Designing a nanobody against the flagellar protein FliT

The target is the flagellar protein FliT from Pseudomonadota.

Target sequence: MNSLELISLYENVAVITGNMLEAARSGNWELLEQLENDCSSRVQTIRESEIPFDLPADMRDKKVRIIKKILADDKEIRDITEPWMAQLSDLMKNSSTNRKLSNAYGAGSSA

Starting nanobody, numbered sequentially along the chain: QVQLVESGGGSVQAGGSLRLSCAASGSISSKYPLAWFRQAPGKGREGVAVILYKAVYADAVKGRFTISQDNAKNTLYLQMNSLKPEDTAMYYCAALRIADNPDGNVLEESFNYWGQGTQVTVSS

Computed backbone of the complex, before any changes:
Amino acid sequence: MNSLELISLYENVAVITGNMLEAARSGNWELLEQLENDCSSRVQTIRESEIPFDLPADMRDKKVRIIKKILADDKEIRDITEPWMAQLSDLMKNSSTNRKLSNAYGAGSSA
Amino acid sequence: QVQLVESGGGSVQAGGSLRLSCAASGSISSKYPLAWFRQAPGKGREGVAVILYKAVYADAVKGRFTISQDNAKNTLYLQMNSLKPEDTAMYYCAALRIADNPDGNVLEESFNYWGQGTQVTVSS
Repeated sequence: MNSLELISLYENVAVITGNMLEAARSGNWELLEQLENDCSSRVQTIRESEIPFDLPADMRDKKVRIIKKILADDKEIRDITEPWMAQLSDLMKNSSTNRKLSNAYGAGSSA
Repeated sequence: QVQLVESGGGSVQAGGSLRLSCAASGSISSKYPLAWFRQAPGKGREGVAVILYKAVYADAVKGRFTISQDNAKNTLYLQMNSLKPEDTAMYYCAALRIADNPDGNVLEESFNYWGQGTQVTVSS
């Protein structure tokens, strides 16, 4: 694998993480699951193919910028998803949360 | 409208396994967090497992039960291994529409759609 191919792999991951962030913001959990699987596959390809070698300074700078964007998107995805996962975990453990929503009658009356 | 139909319940000896299925109507089942709840005789209904894009389990079932879904078939599964008599209950499939819950708190009553339930009986 050459330097251009390596940068292209990172660019592809950055596109996927950007799409994951949009899916999380819009509550499209099916798409988020699909994109996470695709992302994991491509990250594994990078790990298997990445051999330490000198990158030209401009390519090394580009790689750093791409990684920073990926990490920023990942953080924002986790900021959106982790509160939902925590609430679901609390629901699975106990009913103490139930007492905080005594006035949810109007919002929860469906069917 | 979402309709949910559970199947796969039955009687099994302690230590045995069962696999529950929940068929969801239409293609919108993949847009809802899906969950299993259970209710033993004389007890309140409790959460067992829920899947959004990752699974979350009640402590009592971690390591023994596995929730999964097949989006192509609009089907939710609960693989139950190492069953114990205390797992005896009516098991319910439920769906939550997150877009309709602006309060940001998730409770059992936040689940908008429920199945009729399937009985699981574990004898010692």

All structures and effects on binding described here come from computation, not from measurement.

The first step puts aspartate in place of Val50 in the binder's CDR2 loop, and it is predicted to be very harmful. Valine rests against the target's Leu88 and Met92, whereas the variant cannot be placed reliably on FliT. The likely cause is the cost of burying a charge against nonpolar side chains. The starting design remains the baseline, the best design so far, on which each step builds.

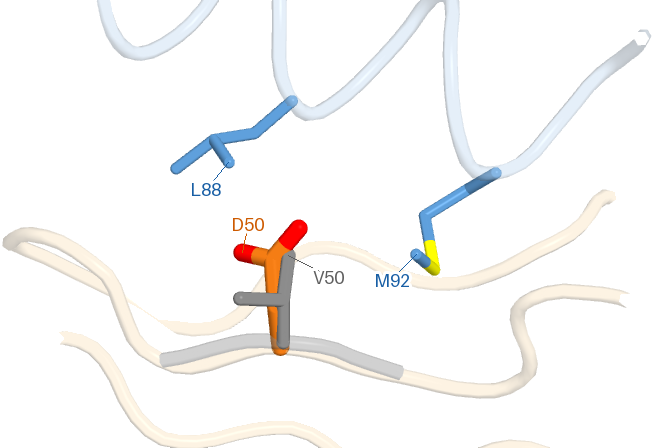
Aspartate (orange) in place of Val50 (gray), overlaid on the earlier pose beside target Leu88 and Met92 (blue). Dashes in these pictures mark polar contacts in a single prediction; the text counts only contacts that most of the models share.

Leucine in place of Val50, together with tyrosine in place of Leu107 in CDR3, is expected to hurt. In the baseline, Val50 meets target Leu88 and Met92, and Leu107 meets target Leu101. With both side chains enlarged, no dependable binding arrangement emerges. Crowding is plausible, but either replacement could be responsible.

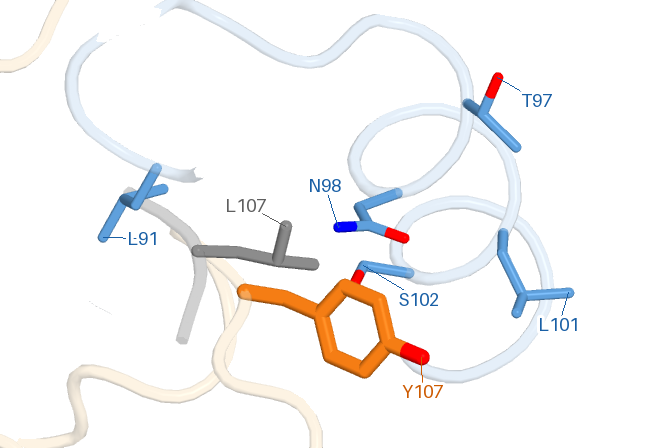
Tyrosine in place of Leu107, with target residues including Leu91, Asn98 and Leu101.

Next come asparagine in place of Ser30 in CDR1 and arginine in place of Asn105 in CDR3, a pair predicted to be helpful. Ser30 hydrogen-bonds to target Glu30, while the new asparagine lies against target Asn28. Arg105 loses its predecessor's backbone hydrogen bond to target Gln87. The benefit may be indirect, since binder Leu52 gains contact with target Trp84, and binder Tyr53 exchanges target Glu36 for Trp29. Both replacements enter the baseline.

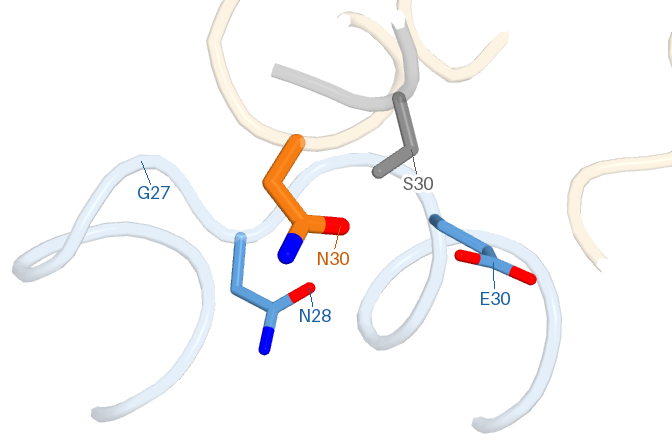
Asparagine in place of Ser30, with the old binder overlaid on the new pose near target Gly27, Asn28 and Glu30.

Valine in place of Ile98 and glutamate in place of Pro102, both in CDR3, are predicted to be harmful. Isoleucine reaches target Trp84, but the shorter valine has no lasting contact, and position 102 has none in either form. Losing the tryptophan contact may matter, as may removing a proline that stiffens the loop. Neither replacement is kept.

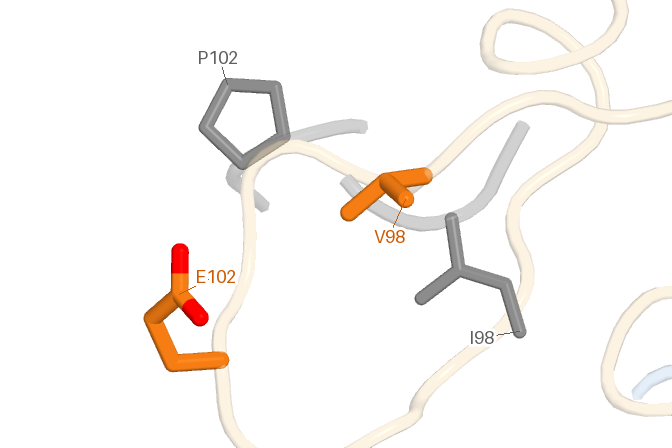
Valine in place of Ile98 and glutamate in place of Pro102, with the old binder overlaid on the new pose.

Putting tyrosine in place of Phe111 in CDR3 is expected to hurt. Phenylalanine sits against target Leu91, while tyrosine finds no stable partner. The binder shifts, and its Leu52 loses target Trp84. Since the only addition is a hydroxyl group, the site seems to disfavor extra polarity or length.

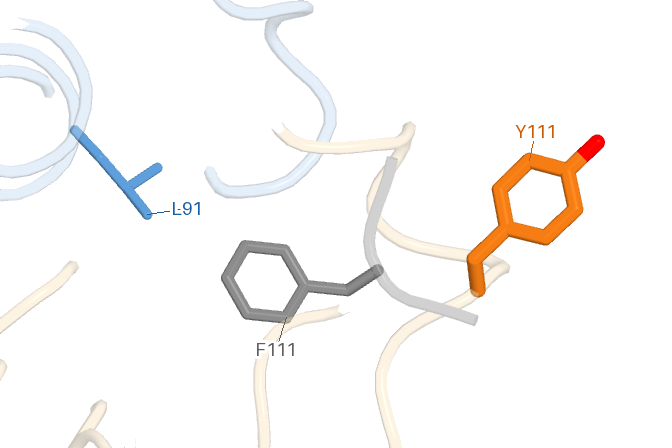
Tyrosine in place of Phe111, beside target Leu91.

Valine in place of Leu52 in CDR2 is predicted to be very harmful. Leucine lies against target Trp29 and Trp84, and with valine the complex has no reliable geometry. Both residues are hydrophobic, so shape is the probable issue: valine is shorter and branches closer to the backbone.

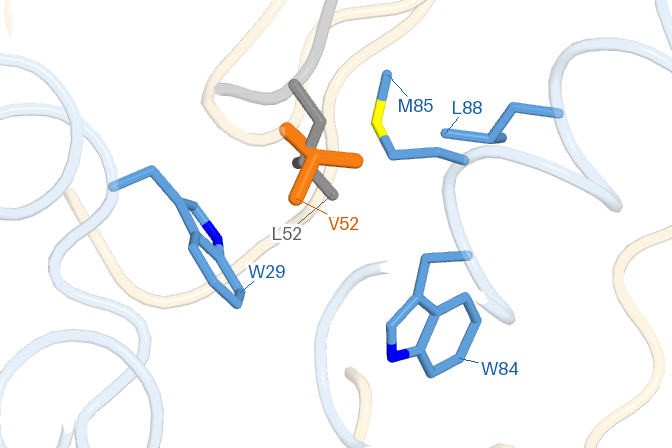
Valine in place of Leu52, among target Trp29, Trp84, Met85 and Leu88.

The next step, isoleucine in place of Pro33 in CDR1, is expected to help. Proline only grazes target Trp84 and Leu88, whereas isoleucine settles against both, apparently covering more of this nonpolar helix face. Nearby, binder Ser29 gains a hydrogen bond to target Glu30, and binder Asn30 bonds to the backbone of target Trp29 and Glu30, perhaps because the loop is freer without proline. Although binder Ile98 draws away from target Trp84, Ile33 joins the baseline.

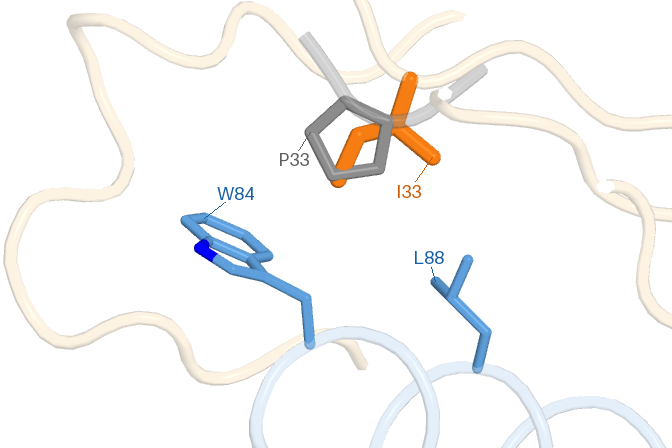
Isoleucine in place of Pro33, beside target Trp84 and Leu88.

Lysine in place of Tyr53 in CDR2, combined with aspartate in place of Glu108 in CDR3, is expected to hurt badly. The tyrosine touches target Trp29, Leu32, Thr81 and Met85 and hydrogen-bonds to Thr81, while Glu108 forms a salt bridge with target Arg99. The variant has no convincing placement. Lysine lacks the broad ring and aspartate has less reach than glutamate, so either could contribute.

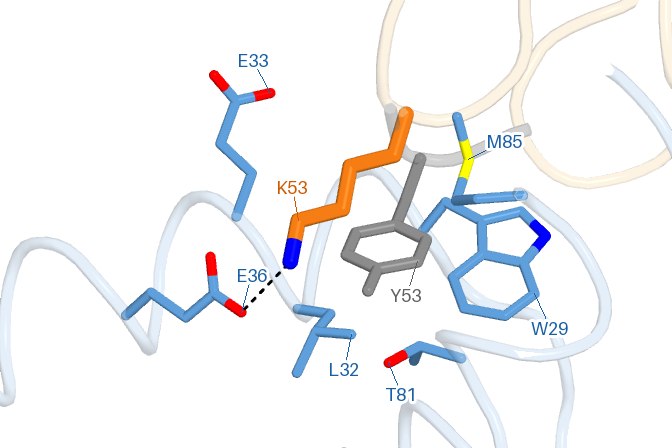
Lysine in place of Tyr53, with target residues including Trp29, Leu32, Thr81 and Met85.

Threonine in place of Val56 in CDR2 and leucine in place of Val106 in CDR3 are predicted to be harmless, though no improvement. Threonine keeps target Ser89 and Met92 but loses Leu88. Leucine retains target Trp84, Gln87 and Leu88, without the backbone hydrogen bond to Gln87. New contacts elsewhere, including binder Leu52 with target Leu88, may offset these losses. The baseline stands.

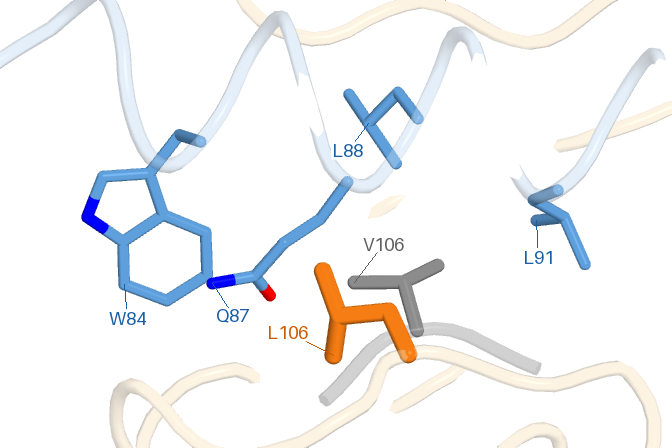
Leucine in place of Val106, near target Trp84, Gln87, Leu88 and Leu91.

Little change is expected from phenylalanine in place of Ala58 in CDR2 with threonine in place of Gly104 in CDR3. Position 58 only brushes target Met92 with either side chain. Threonine makes fuller contact with target Trp84 than glycine does, and binder Ile98 regains that tryptophan. The contacts do not explain why this brings no benefit, and the pair is set aside.

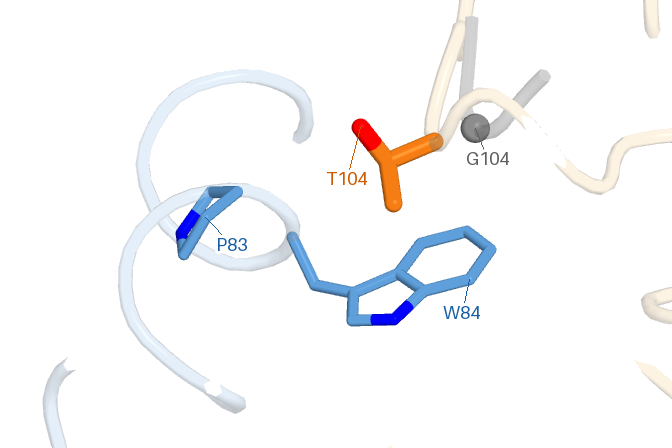
Threonine in place of Gly104, beside target Pro83 and Trp84.

Aspartate in place of Phe111 is predicted to be very harmful. Contact with target Leu91 disappears and the binder moves, breaking the hydrogen bonds from its Ser29 and Asn30 to target Glu30 and Asn28, respectively. As with tyrosine, a more polar side chain seems a poor partner for the leucine, and contacts gained elsewhere do not compensate.

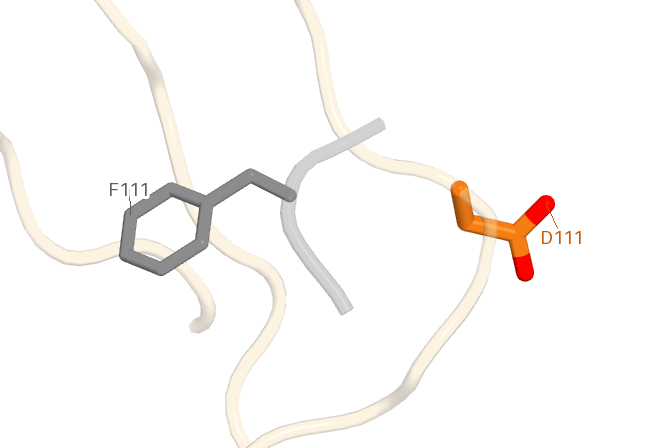
Aspartate in place of Phe111, with the old binder overlaid on the new pose.

A step with serine in place of Arg105 and isoleucine in place of Val106 is predicted to be neutral. Serine, like arginine, only skims target Gln87. Isoleucine preserves the contacts with target Trp84 and Leu88 and the backbone hydrogen bond to Gln87. Position 106 thus appears to accept several branched hydrophobic residues, and the baseline is unchanged.

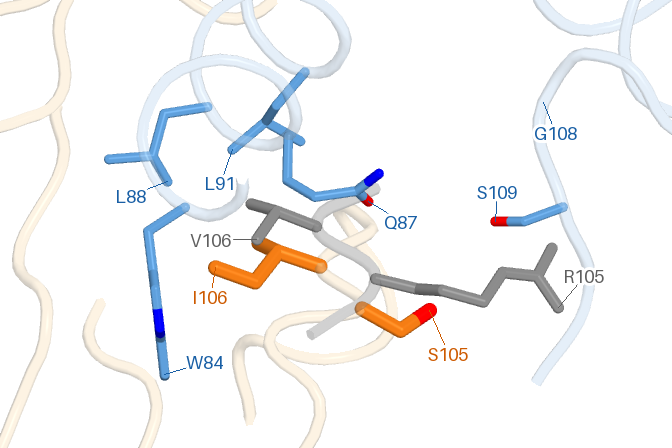
Isoleucine in place of Val106 and serine in place of Arg105, with target residues including Trp84, Gln87 and Leu88.

Phenylalanine in place of Ile98, along with lysine in place of Gly104, is expected to help. Where isoleucine hardly reaches target Trp29 and Trp84, the larger aromatic ring engages both. Lysine turns glycine's marginal approach into contact with Trp84 and a backbone hydrogen bond to target Gln87. Better coverage of the tryptophans is a reasonable explanation, though the credit cannot be divided. Both replacements are carried forward.

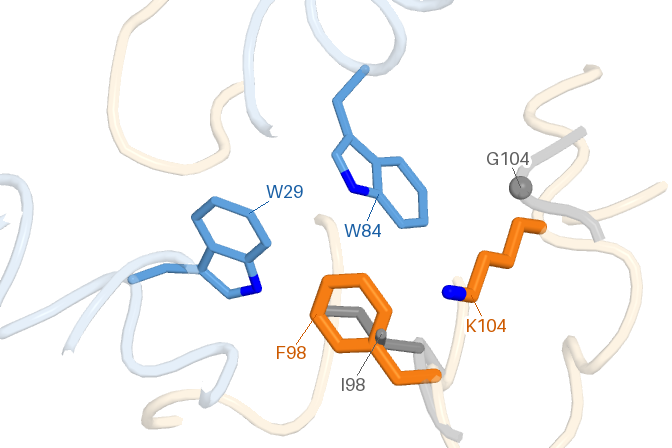
Lysine in place of Gly104 and phenylalanine in place of Ile98, beside target Trp29 and Trp84.

Isoleucine in place of Leu52 and methionine in place of Glu109 in CDR3 are predicted to be very harmful. In the baseline, Leu52 meets target Trp29 and Trp84, and Glu109 forms a salt bridge with target Arg99. The variant yields no trustworthy complex. Isoleucine branches near the backbone as valine does, which suggests a similar misfit, but the lost charge may also count.

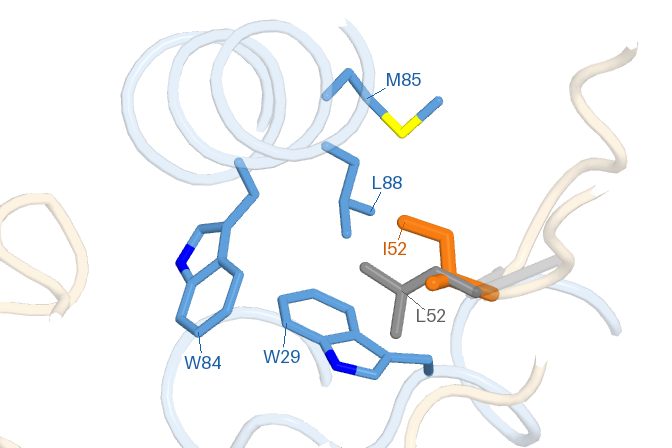
Isoleucine in place of Leu52, among target Trp29, Trp84, Met85 and Leu88.

Within CDR2, phenylalanine in place of Leu52 and glutamine in place of Tyr57 are expected to hurt severely. Phenylalanine keeps both target tryptophans and adds Met85 and Leu88, while position 57 stays at the fringe of target Met92. However, binder Tyr53 trades its hydrogen bond to target Thr81 for one to Glu36, and binder Lys104 loses its backbone bond to target Gln87. The bulkier ring may gain contacts at its neighbors' expense.

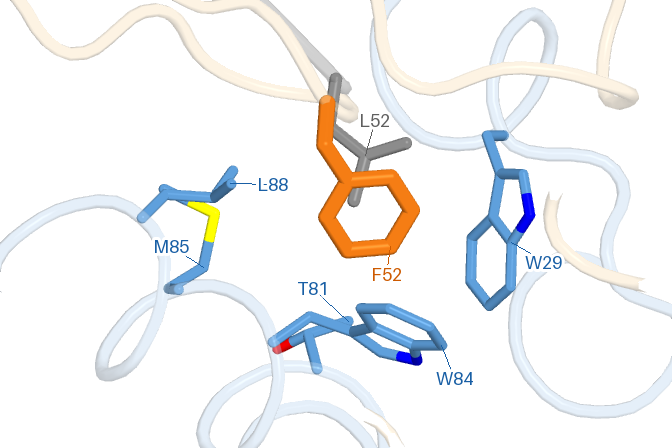
Phenylalanine in place of Leu52, among target Trp29, Thr81, Trp84, Met85 and Leu88.

Serine in place of Asn30 with histidine in place of Leu52 is predicted to be very harmful. Serine touches target Trp29 and Glu30 but lacks asparagine's hydrogen bonds to their backbone and to Asn28. Histidine retains both target tryptophans and hydrogen-bonds to Trp29, yet binder Tyr53 loses target Trp29, Met85 and its bond to Thr81. Disruption in either loop could account for the result.

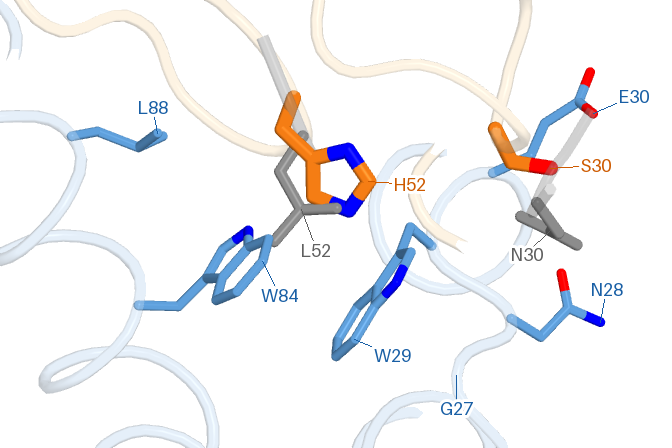
Serine in place of Asn30 and histidine in place of Leu52, with target residues including Asn28, Trp29, Glu30 and Trp84.

Glutamate in place of Phe98, paired with tryptophan in place of Phe111, is expected to hurt greatly. Glutamate still meets both target tryptophans and hydrogen-bonds to Trp29, and Trp111 reaches target Leu88 as well as Leu91. Meanwhile, binder Ser29 and Asn30 lose their hydrogen bonds to the target's Trp29 and Glu30 segment. A partly buried charge or an oversized ring may be to blame, and the baseline stays.

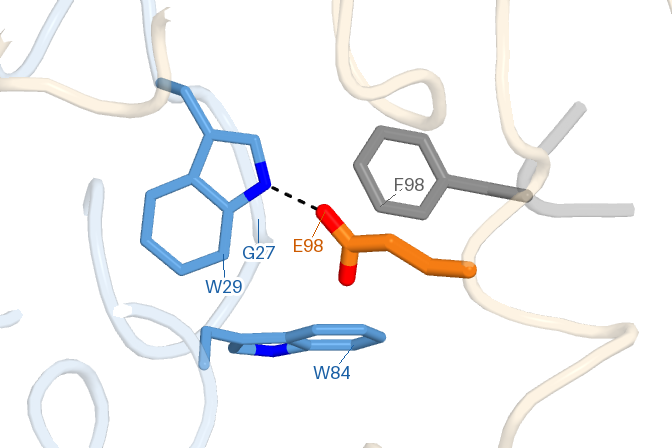
Glutamate in place of Phe98, near target Gly27, Trp29 and Trp84.

The best design overall carries Asn30, Ile33, Phe98, Lys104 and Arg105. Its interface is modelled with confidence, and it is predicted to bind far better than the starting nanobody.

Final sequence: QVQLVESGGGSVQAGGSLRLSCAASGSISNKYILAWFRQAPGKGREGVAVILYKAVYADAVKGRFTISQDNAKNTLYLQMNSLKPEDTAMYYCAALRFADNPDKRVLEESFNYWGQGTQVTVSS

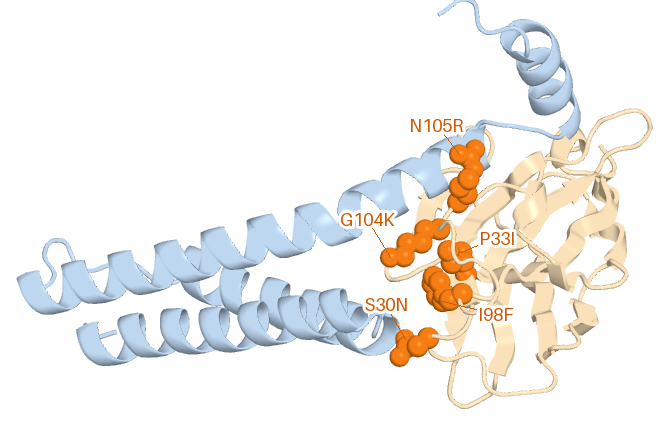
The final complex, with FliT in pale blue, the binder in pale orange and the side chains that differ from the start as orange spheres.

The predictions favor a binder that covers FliT's Trp29, Trp84, Leu88, Leu91 and Met92 with closely fitting nonpolar side chains. On the binder, that means isoleucine at 33, the only gain traced to a single replacement, along with valine at 50, leucine at 52 and phenylalanine at 111. Paired replacements also support tyrosine at 53 and phenylalanine at 98 alongside lysine at 104. Around this core, the favored design has Asn30 hydrogen-bonding to target residues 28 to 30, Lys54 pairing with target Glu36, and Glu108 and Glu109 pairing with target Arg99.

Binder positions 56, 58, 105 and 106 appear more tolerant. The predictions disfavor a negative charge at 50 or 111, and possibly at 98, as well as an added hydroxyl at 111, and every variant that replaces Leu52 fares much worse. They favor filling loose nonpolar contacts, provided the surrounding hydrogen bonds survive.